The target is a bacterial DUF3791 domain-containing protein.

Target sequence: MKAHPVLLQRKYTRIISLFAQEKNISLGEALDKFMYSNTYLLMRKGIGDFHCLSDGYLVDELLIEYEQDKIISSHQ

Starting antibody Fv, numbered sequentially along each chain: VH: QVQLQESGPGLVKPSETLSLTCTVSGFSVTSEDLHWVRQAPGKGLEWLGVIYKDGSTKYNTPFTSRLTISVDTSKNQFSLKLSSVTAADTAVYYCARLRTSRYDHWGQGTLVTVSS VL: EIVLTQSPDFQSVTPKEKVTITCRASQSVGIFLHWYQQKPDQSPKLLIKHAFILLSGIPSRFSGSGSGTDFTLTINSLEAEDAATYYCQQFDNGVTTFGQGTKLEIK

The two are predicted to dock like this:
């Protein structure tokens, strides 16, 4: 099933917001981290229907990607 | 930082109960889903079961009558008890943390031998 | 229950050669298939998550591909330290299953 563009954009917004809340970082920082994440890449390309996973699963994947969030996050 | 460490007796007699403890550091046992996996000598990995962060459990079907997984929050540990053991239960036992769908950290494993 | 079947069970390999290991799932698992390396007397180590995403610190000679039911782990130009047993793993509806393992040895 192909994602509706508006529904997918709303999903990105929810994920970025939840990620910012859980990581205790600004929305701007959360957006930056999301845009460079493997999670976003998989969602954007629709690989393995990754864009259809629950918001919780996707937020957890982001949290895991950035658990050691220091130098590594600046240049994947 | 994140570490899991199995401990318990290395030798158990047939028909007795195998009892192991996993000591966890770097996170709370109540914050993650924690699993037991075993590996018989020269064999593959076999999933035993999970204790979820809410304290509920799920066991692999062959073990539902013999397996108990429990948690001790005061010691930051979780445990495995496997009753009525036989030689077929001889294995290396691992505790492991599942994150979303895969295991990111494992204990070093402990060999338990079931022998008369 | 989802069964994962690996091939081959065992392979003896010359250093610098390309190695291919397959994992076939009895039902579609999407990209929720992960690869582990286990060296003798050690616990398993996660190499690849979601079929093709290499974990940080894993050498680039490792790669993964596939989705659905057919998955491949590739080691491009084998090194001596890659001698190990490799497992695929899936998690669905609270249940984990592993492939039976593929043992690689150096000739």
């Amino acid at each position: 099933m192909k994602a509706h563009p508006v529904l997918l954009q709303r999903k990105y917004t929810r994920i970025i917001s939840l990620f910012a809340q859980e990581k205790n970082i600004s929305l701007g920082e959360a957006l930056d981290k999301f845009m460079y994440s493997n999670t976003y890449l998989l969602m954007r390309k629709g690989i393995g229907d990754f864009h259809c996973l629950s918001d919780g699963y996707l937020v957890d994947e982001l949290l895991i990607e950035y658990e050691q969030d220091k130098i590594i996050s600046s240049h994947q | 930082q994140v570490q899991l460490q199995e401990s318990g007796p290395g030798l158990v007699k047939p028909s007795e109960t195998l009892s192991l403890t996993c000591t966890v550091s770097g996170f709370s046992v109540t914050s993650e889903d924690l699993h037991w996996v075993r590996q018989a000598p020269g064999k593959g990995l076999e999933w035993l079961g999970v204790i979820y962060k809410d304290g509920s459990t799920k066991y692999n079907t062959p073990f539902t009558s013999r397996l108990t997984i429990s948690v001790d929050t005061s010691k930051n540990q979780f445990s495995l008890k496997l009753s009525s053991v036989t030689a077929a239960d001889t294995a290396v036992y691992y505790c492991a943390r599942l994150r979303t769908s895969r295991y990111d950290h494992w204990g070093q494993g402990t060999l338990v031998t079931v022998s008369s | 229950e989802i069964v994962l079947t690996q091939s081959p069970d065992f392979q003896s390999v010359t250093p610098k050669e390309k190695v291919t290991i397959t994992c076939r799932a009895s039902q579609s698992v999407g990209i929720f298939l992960h690869w582990y390396q286990q060296k003798p007397d050690q616990s398993p180590k996660l190499l690849i998550k979601h079929a093709f995403i290499l974990l940080s610190g894993i050498p680039s000679r490792f790669s993964g591909s596939g989705s659905g039911t057919d998955f491949t782990l590739t080691i491009n130009s084998l090194e001596a330290e890659d001698a190990a047993t490799y497992y695929c793993q899936q998690f669905d509806n609270g249940v984990t299953t592993f492939g039976q393992g593929t043992k690689l040895e150096i000739k």

All structures and binding outcomes described here are computed predictions rather than measurements.

Problem: Heavy R99 sits in CDR-H3. What happens when heavy R99V replaces its long, charged side chain with a short hydrophobic one?

Solution: Predicted binding is weaker. The arginine lies against target I64 and forms a salt bridge with target E67. Valine has no charge and much less reach, so losing these interactions is the likely cause, although the mutant cannot be placed reliably on the target. The starting design remains the parent sequence.

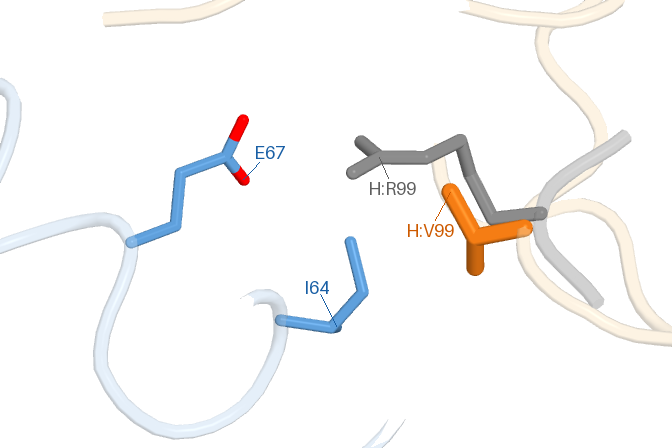
Heavy R99V beside target I64 and E67, with the old side chain in gray, the new one in orange and target residues in blue. These views use one predicted model apiece and draw its polar contacts as dashes; the description keeps to bonds found in a majority of the models.

Problem: What does heavy T100P do at the next position in CDR-H3?

Solution: This mutation is expected to reduce affinity. The threonine rests against target Y57 and D60 and hydrogen bonds to target E61, whereas the mutant has no dependable bound structure. Proline lacks the hydroxyl group and also restricts the backbone, and either change could matter. The parent sequence keeps threonine.

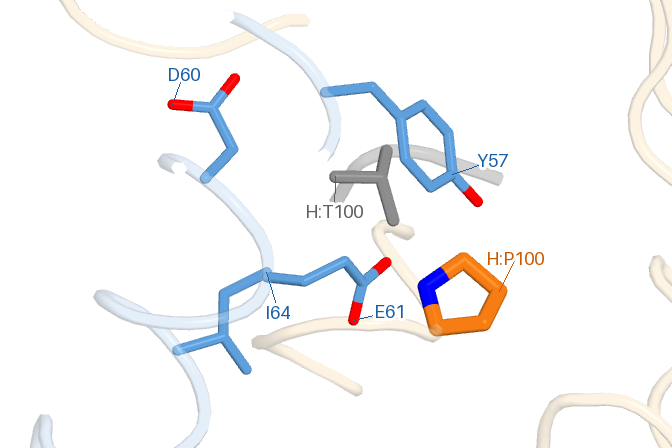
Heavy T100P laid onto the pose of the parent sequence, with target Y57, D60, E61 and I64.

Problem: Valine has nearly the same shape as threonine. How does heavy T100V fare?

Solution: The mutant is predicted to bind more weakly, and its position on the target is uncertain. Valine puts a methyl group where threonine has its hydroxyl. It could in principle fill the same space beside target Y57 and D60, but its side chain cannot hydrogen bond to target E61. This suggests that shape alone is not enough here, and the mutation is dropped.

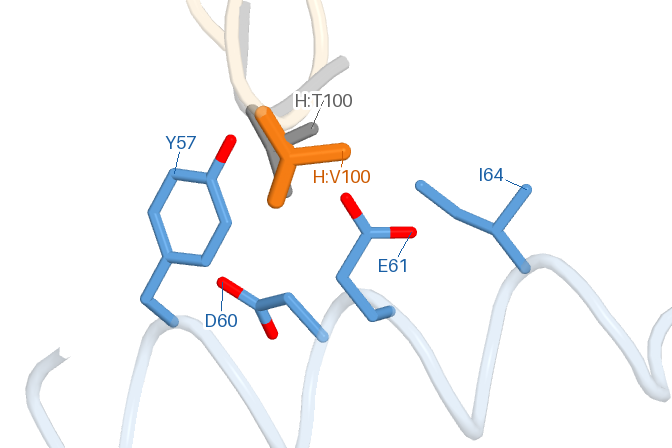
Heavy T100V with target Y57, D60, E61 and I64.

Problem: In CDR-L1, light I31A trims a branched hydrophobic side chain to a methyl group. What is the effect?

Solution: Light I31A is expected to enhance affinity. Isoleucine contacts target G48 and F50, while alanine only grazes G48. Elsewhere, heavy S101 settles against target Y57, heavy D104 is no longer close to the like charge of target E67, and light H50 loses contact with target E61. The smaller side chain may let the antibody sit more comfortably as a whole, since the local contacts alone do not explain the gain. Light I31A enters the parent sequence.

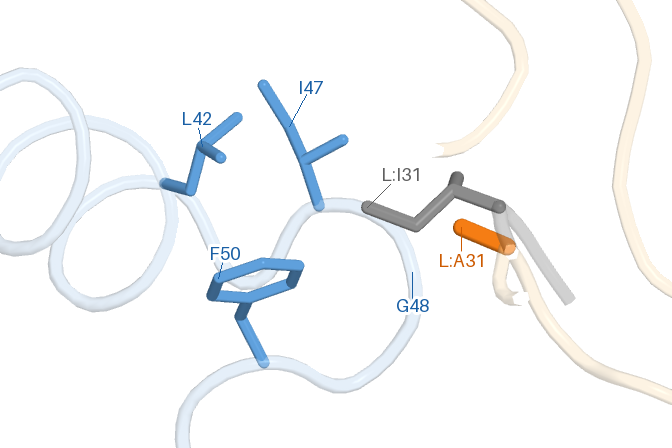
Light I31A with target L42, I47, G48 and F50.

Problem: Heavy L98M exchanges a branched side chain in CDR-H3 for a more flexible one of similar size. Does it matter?

Solution: Predicted binding is about the same. Neither leucine nor methionine makes lasting contact with the target, so this conservative exchange probably leaves the binding surface much as it is. The parent sequence retains heavy L98.

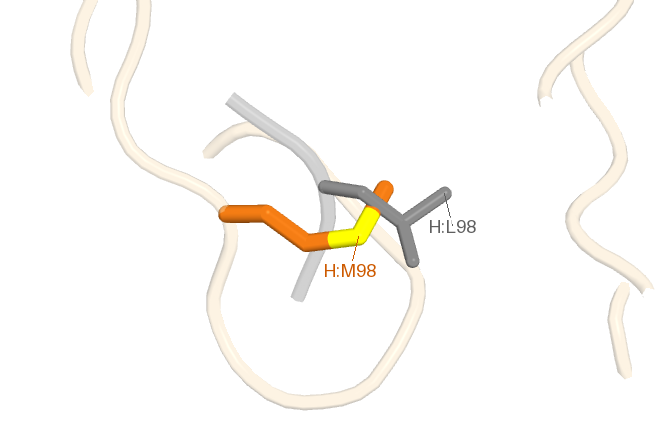
Heavy L98M, with no target residue near enough to be drawn.

Problem: Heavy S101Y keeps a hydroxyl group in CDR-H3 but mounts it on an aromatic ring. What follows?

Solution: Predicted binding is much weaker. In the parent sequence, serine both touches target Y57 and hydrogen bonds to it. No trustworthy pose emerges for the mutant, but a reasonable inference is that tyrosine is too large for this close approach and carries its hydroxyl too far out to make the same bond. Serine stays.

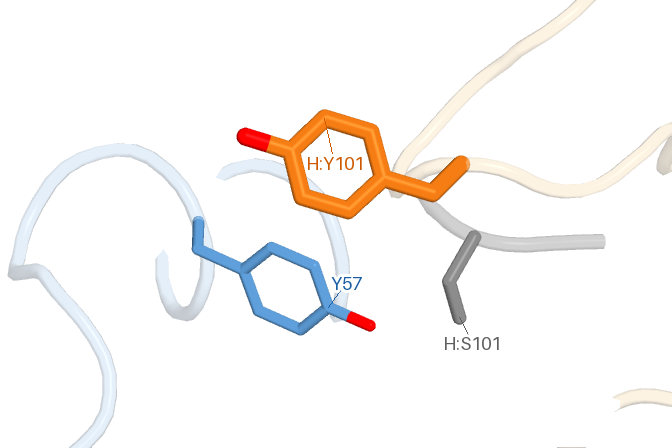
Heavy S101Y beside target Y57.

Problem: Heavy T100 lies next to the ring of target Y57. What if heavy T100F gives it a ring of its own?

Solution: The mutation is expected to reduce affinity sharply. In the current parent sequence, threonine hydrogen bonds to target Y57 and E61 and fits against both of them and D60. Phenylalanine brings more bulk and no hydroxyl, which probably suits this partly acidic patch poorly. The mutant has no well-defined binding mode and is set aside.

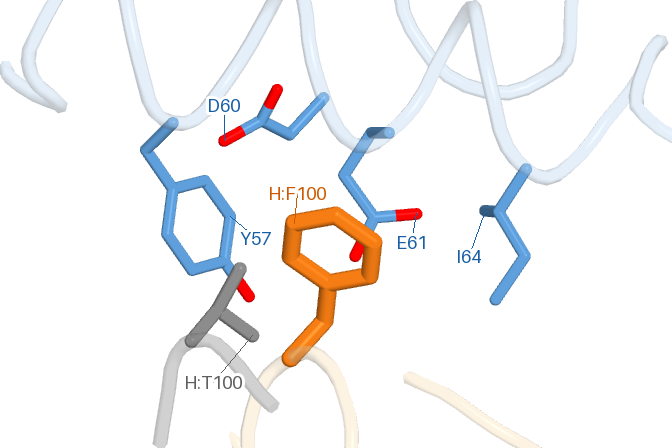
Heavy T100F with target Y57, D60, E61 and I64.

Problem: Target D60 and E61 are both negatively charged. How does heavy T100R, which adds a positive charge nearby, compare with the parent sequence?

Solution: Its predicted binding is far weaker. With no reliable complex, there is no evidence that arginine forms a salt bridge in place of the threonine's hydrogen bonds to target Y57 and E61. Its polar group sits at the end of a long side chain, whereas this site seems to need one close to the backbone. The parent sequence is unchanged.

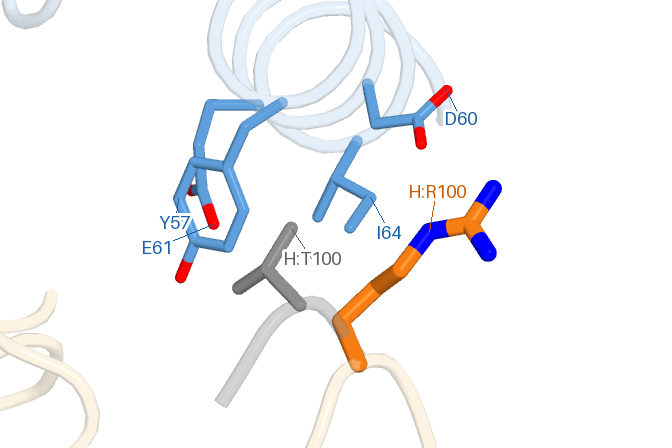
Heavy T100R near target Y57, D60, E61 and I64.

Problem: What happens when heavy T100G removes the side chain altogether?

Solution: A large loss of affinity is predicted, and the bound arrangement is unresolved. Glycine has no side chain to set against target Y57, D60 and E61, and it may loosen the loop. Excess bulk therefore cannot explain every loss at this position. Proline, valine, phenylalanine, arginine and glycine all lack threonine's hydroxyl, which points to its hydrogen bonding as the common factor. Heavy T100 is retained.

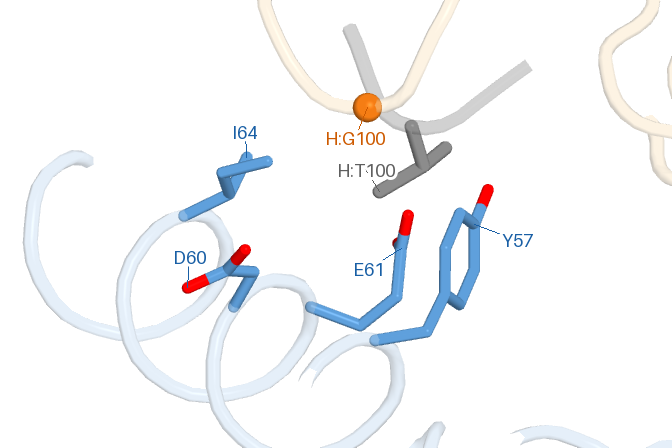
Heavy T100G with target Y57, D60, E61 and I64.

Problem: In CDR-L1, light F32L replaces an aromatic ring with a smaller aliphatic side chain. How does the mutant behave?

Solution: Predicted binding is much stronger. Leucine meets the same target residues as phenylalanine, L53 and Y57, and light H50 regains its contact with target E61. Since the partners of light position 32 do not change, the benefit may come from fit: leucine could preserve the hydrophobic contact while letting neighboring residues approach more easily than a broad, rigid ring does. Light F32L joins light I31A in the parent sequence.

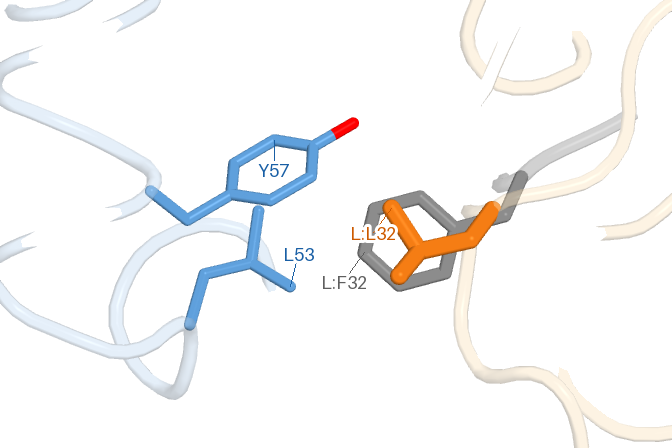
Light F32L beside target L53 and Y57.

Problem: Light position 31 now holds alanine. What does light A31G do?

Solution: Affinity is expected to stay roughly level. In this parent sequence the alanine rests on target G48, and glycine only brushes that residue. The methyl group thus appears to contribute little, which fits the idea that the earlier gain comes from removing isoleucine's bulk. Alanine is carried forward.

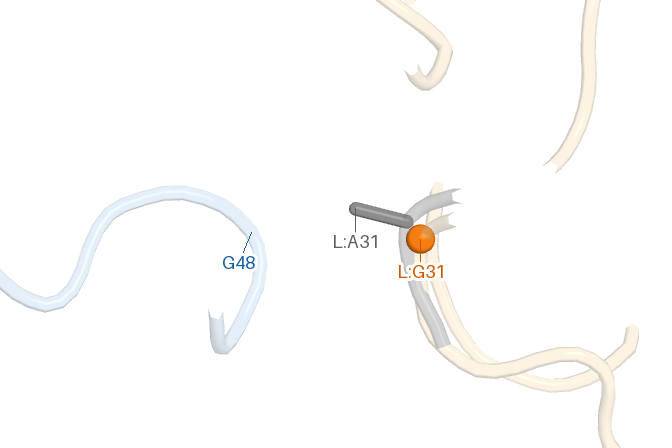
Light A31G next to target G48.

Problem: Light N93K introduces a positive charge into CDR-L3. How does that affect the design?

Solution: There is no appreciable change in predicted binding. Asparagine has no persistent partner on the target, and lysine finds none either. Although the target site includes acidic residues, the new charge is presumably too far from them to help. The parent sequence keeps light N93.

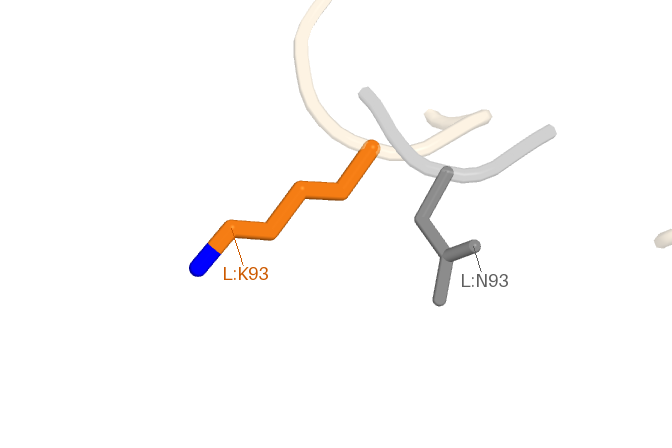
Light N93K, with no target residue close enough to appear.

Problem: In CDR-L2, light I53V shortens a hydrophobic side chain by one carbon. What is the result?

Solution: The mutant is predicted to bind about as well as the parent sequence. Isoleucine reaches target L42, while valine no longer holds a consistent contact with the target. That contact seems to add little in this setting, a reminder that touching the target does not make a side chain essential. The mutation is not adopted.

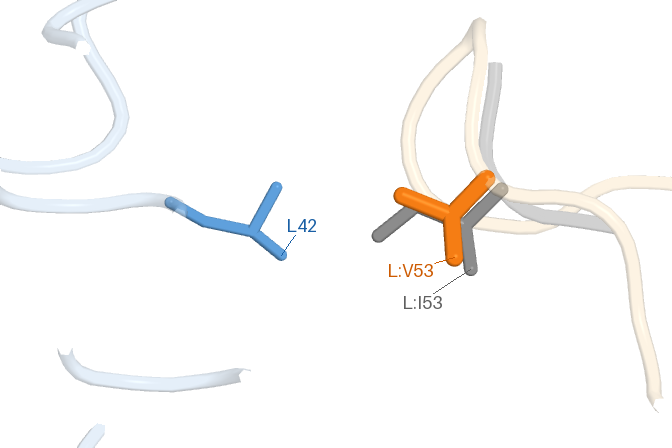
Light I53V with target L42.

Problem: Also in CDR-L2, what comes of light H50A, which replaces an imidazole ring with a methyl group?

Solution: This is expected to reduce affinity greatly. The histidine nestles among target F50, Y57 and E61 and hydrogen bonds to Y57. Its ring is both aromatic and polar, a plausible match for this mixed surface. Alanine offers neither property, and the mutant cannot be positioned with confidence. Histidine remains in the parent sequence.

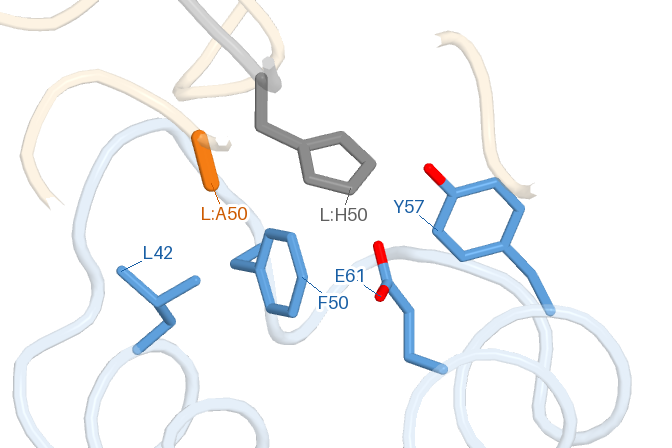
Light H50A with target L42, F50, Y57 and E61.

Problem: Light F52L exchanges phenylalanine for leucine in the same loop. How does it fare?

Solution: The mutation is expected to enhance affinity. Both side chains lie against the hydrophobic target residues L42 and I47, but the contacts around them shift. Light A31 moves from target G48 to I47, light H50 gains target L42, and light I53 gains target N38. The more compact leucine may allow the light chain to settle more snugly over this patch. Light F52L is added to the parent sequence.

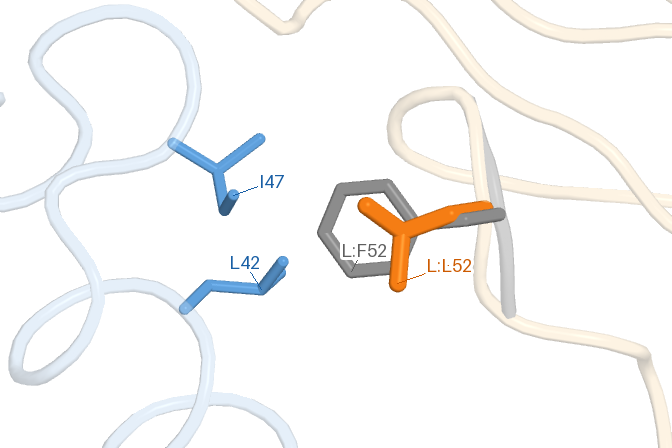
Light F52L with target L42 and I47, the previous binder laid onto the new pose.

The best design overall combines light I31A, F32L and F52L with an unchanged heavy chain. Its predicted binding is much stronger than that of the starting antibody, and its interface is modelled with confidence.

Final sequence: VH: QVQLQESGPGLVKPSETLSLTCTVSGFSVTSEDLHWVRQAPGKGLEWLGVIYKDGSTKYNTPFTSRLTISVDTSKNQFSLKLSSVTAADTAVYYCARLRTSRYDHWGQGTLVTVSS VL: EIVLTQSPDFQSVTPKEKVTITCRASQSVGALLHWYQQKPDQSPKLLIKHALILLSGIPSRFSGSGSGTDFTLTINSLEAEDAATYYCQQFDNGVTTFGQGTKLEIK

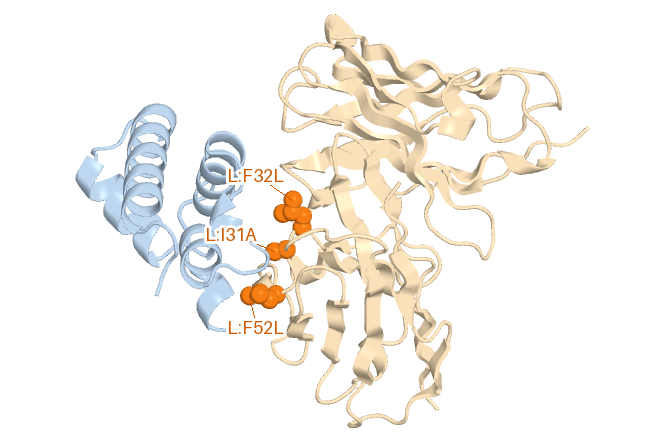
The whole final complex, with the target in pale blue, the binder in pale orange and the side chains that differ from the start as orange spheres.

What, then, does this target want from a binder? On the heavy chain, the predictions favor a precisely placed polar CDR-H3. Heavy T100 and S101 supply short hydroxyl-bearing side chains and hydrogen bond to target E61 and Y57, respectively. Flanking them, heavy R99 forms a salt bridge with target E67 and heavy R102 forms one with target E61, although no mutant tests R102.

On the light chain, the predictions favor keeping H50, which hydrogen bonds to target Y57 and contacts target L42, F50 and E61. Around it they favor hydrophobic side chains of modest size: leucine at light 32 against target L53 and Y57, leucine at light 52 against target L42 and I47, and a small residue such as alanine at light 31. The mutations tried at heavy 98, light 53 and light 93 make little predicted difference.

The predictions argue against the bulkier starting residues at light 31, 32 and 52, against a large ring at heavy 101, and against trading heavy R99 or light H50 for a small nonpolar residue. They also disfavor every replacement tried for heavy T100, whether it is larger, smaller, charged or nearly identical in shape.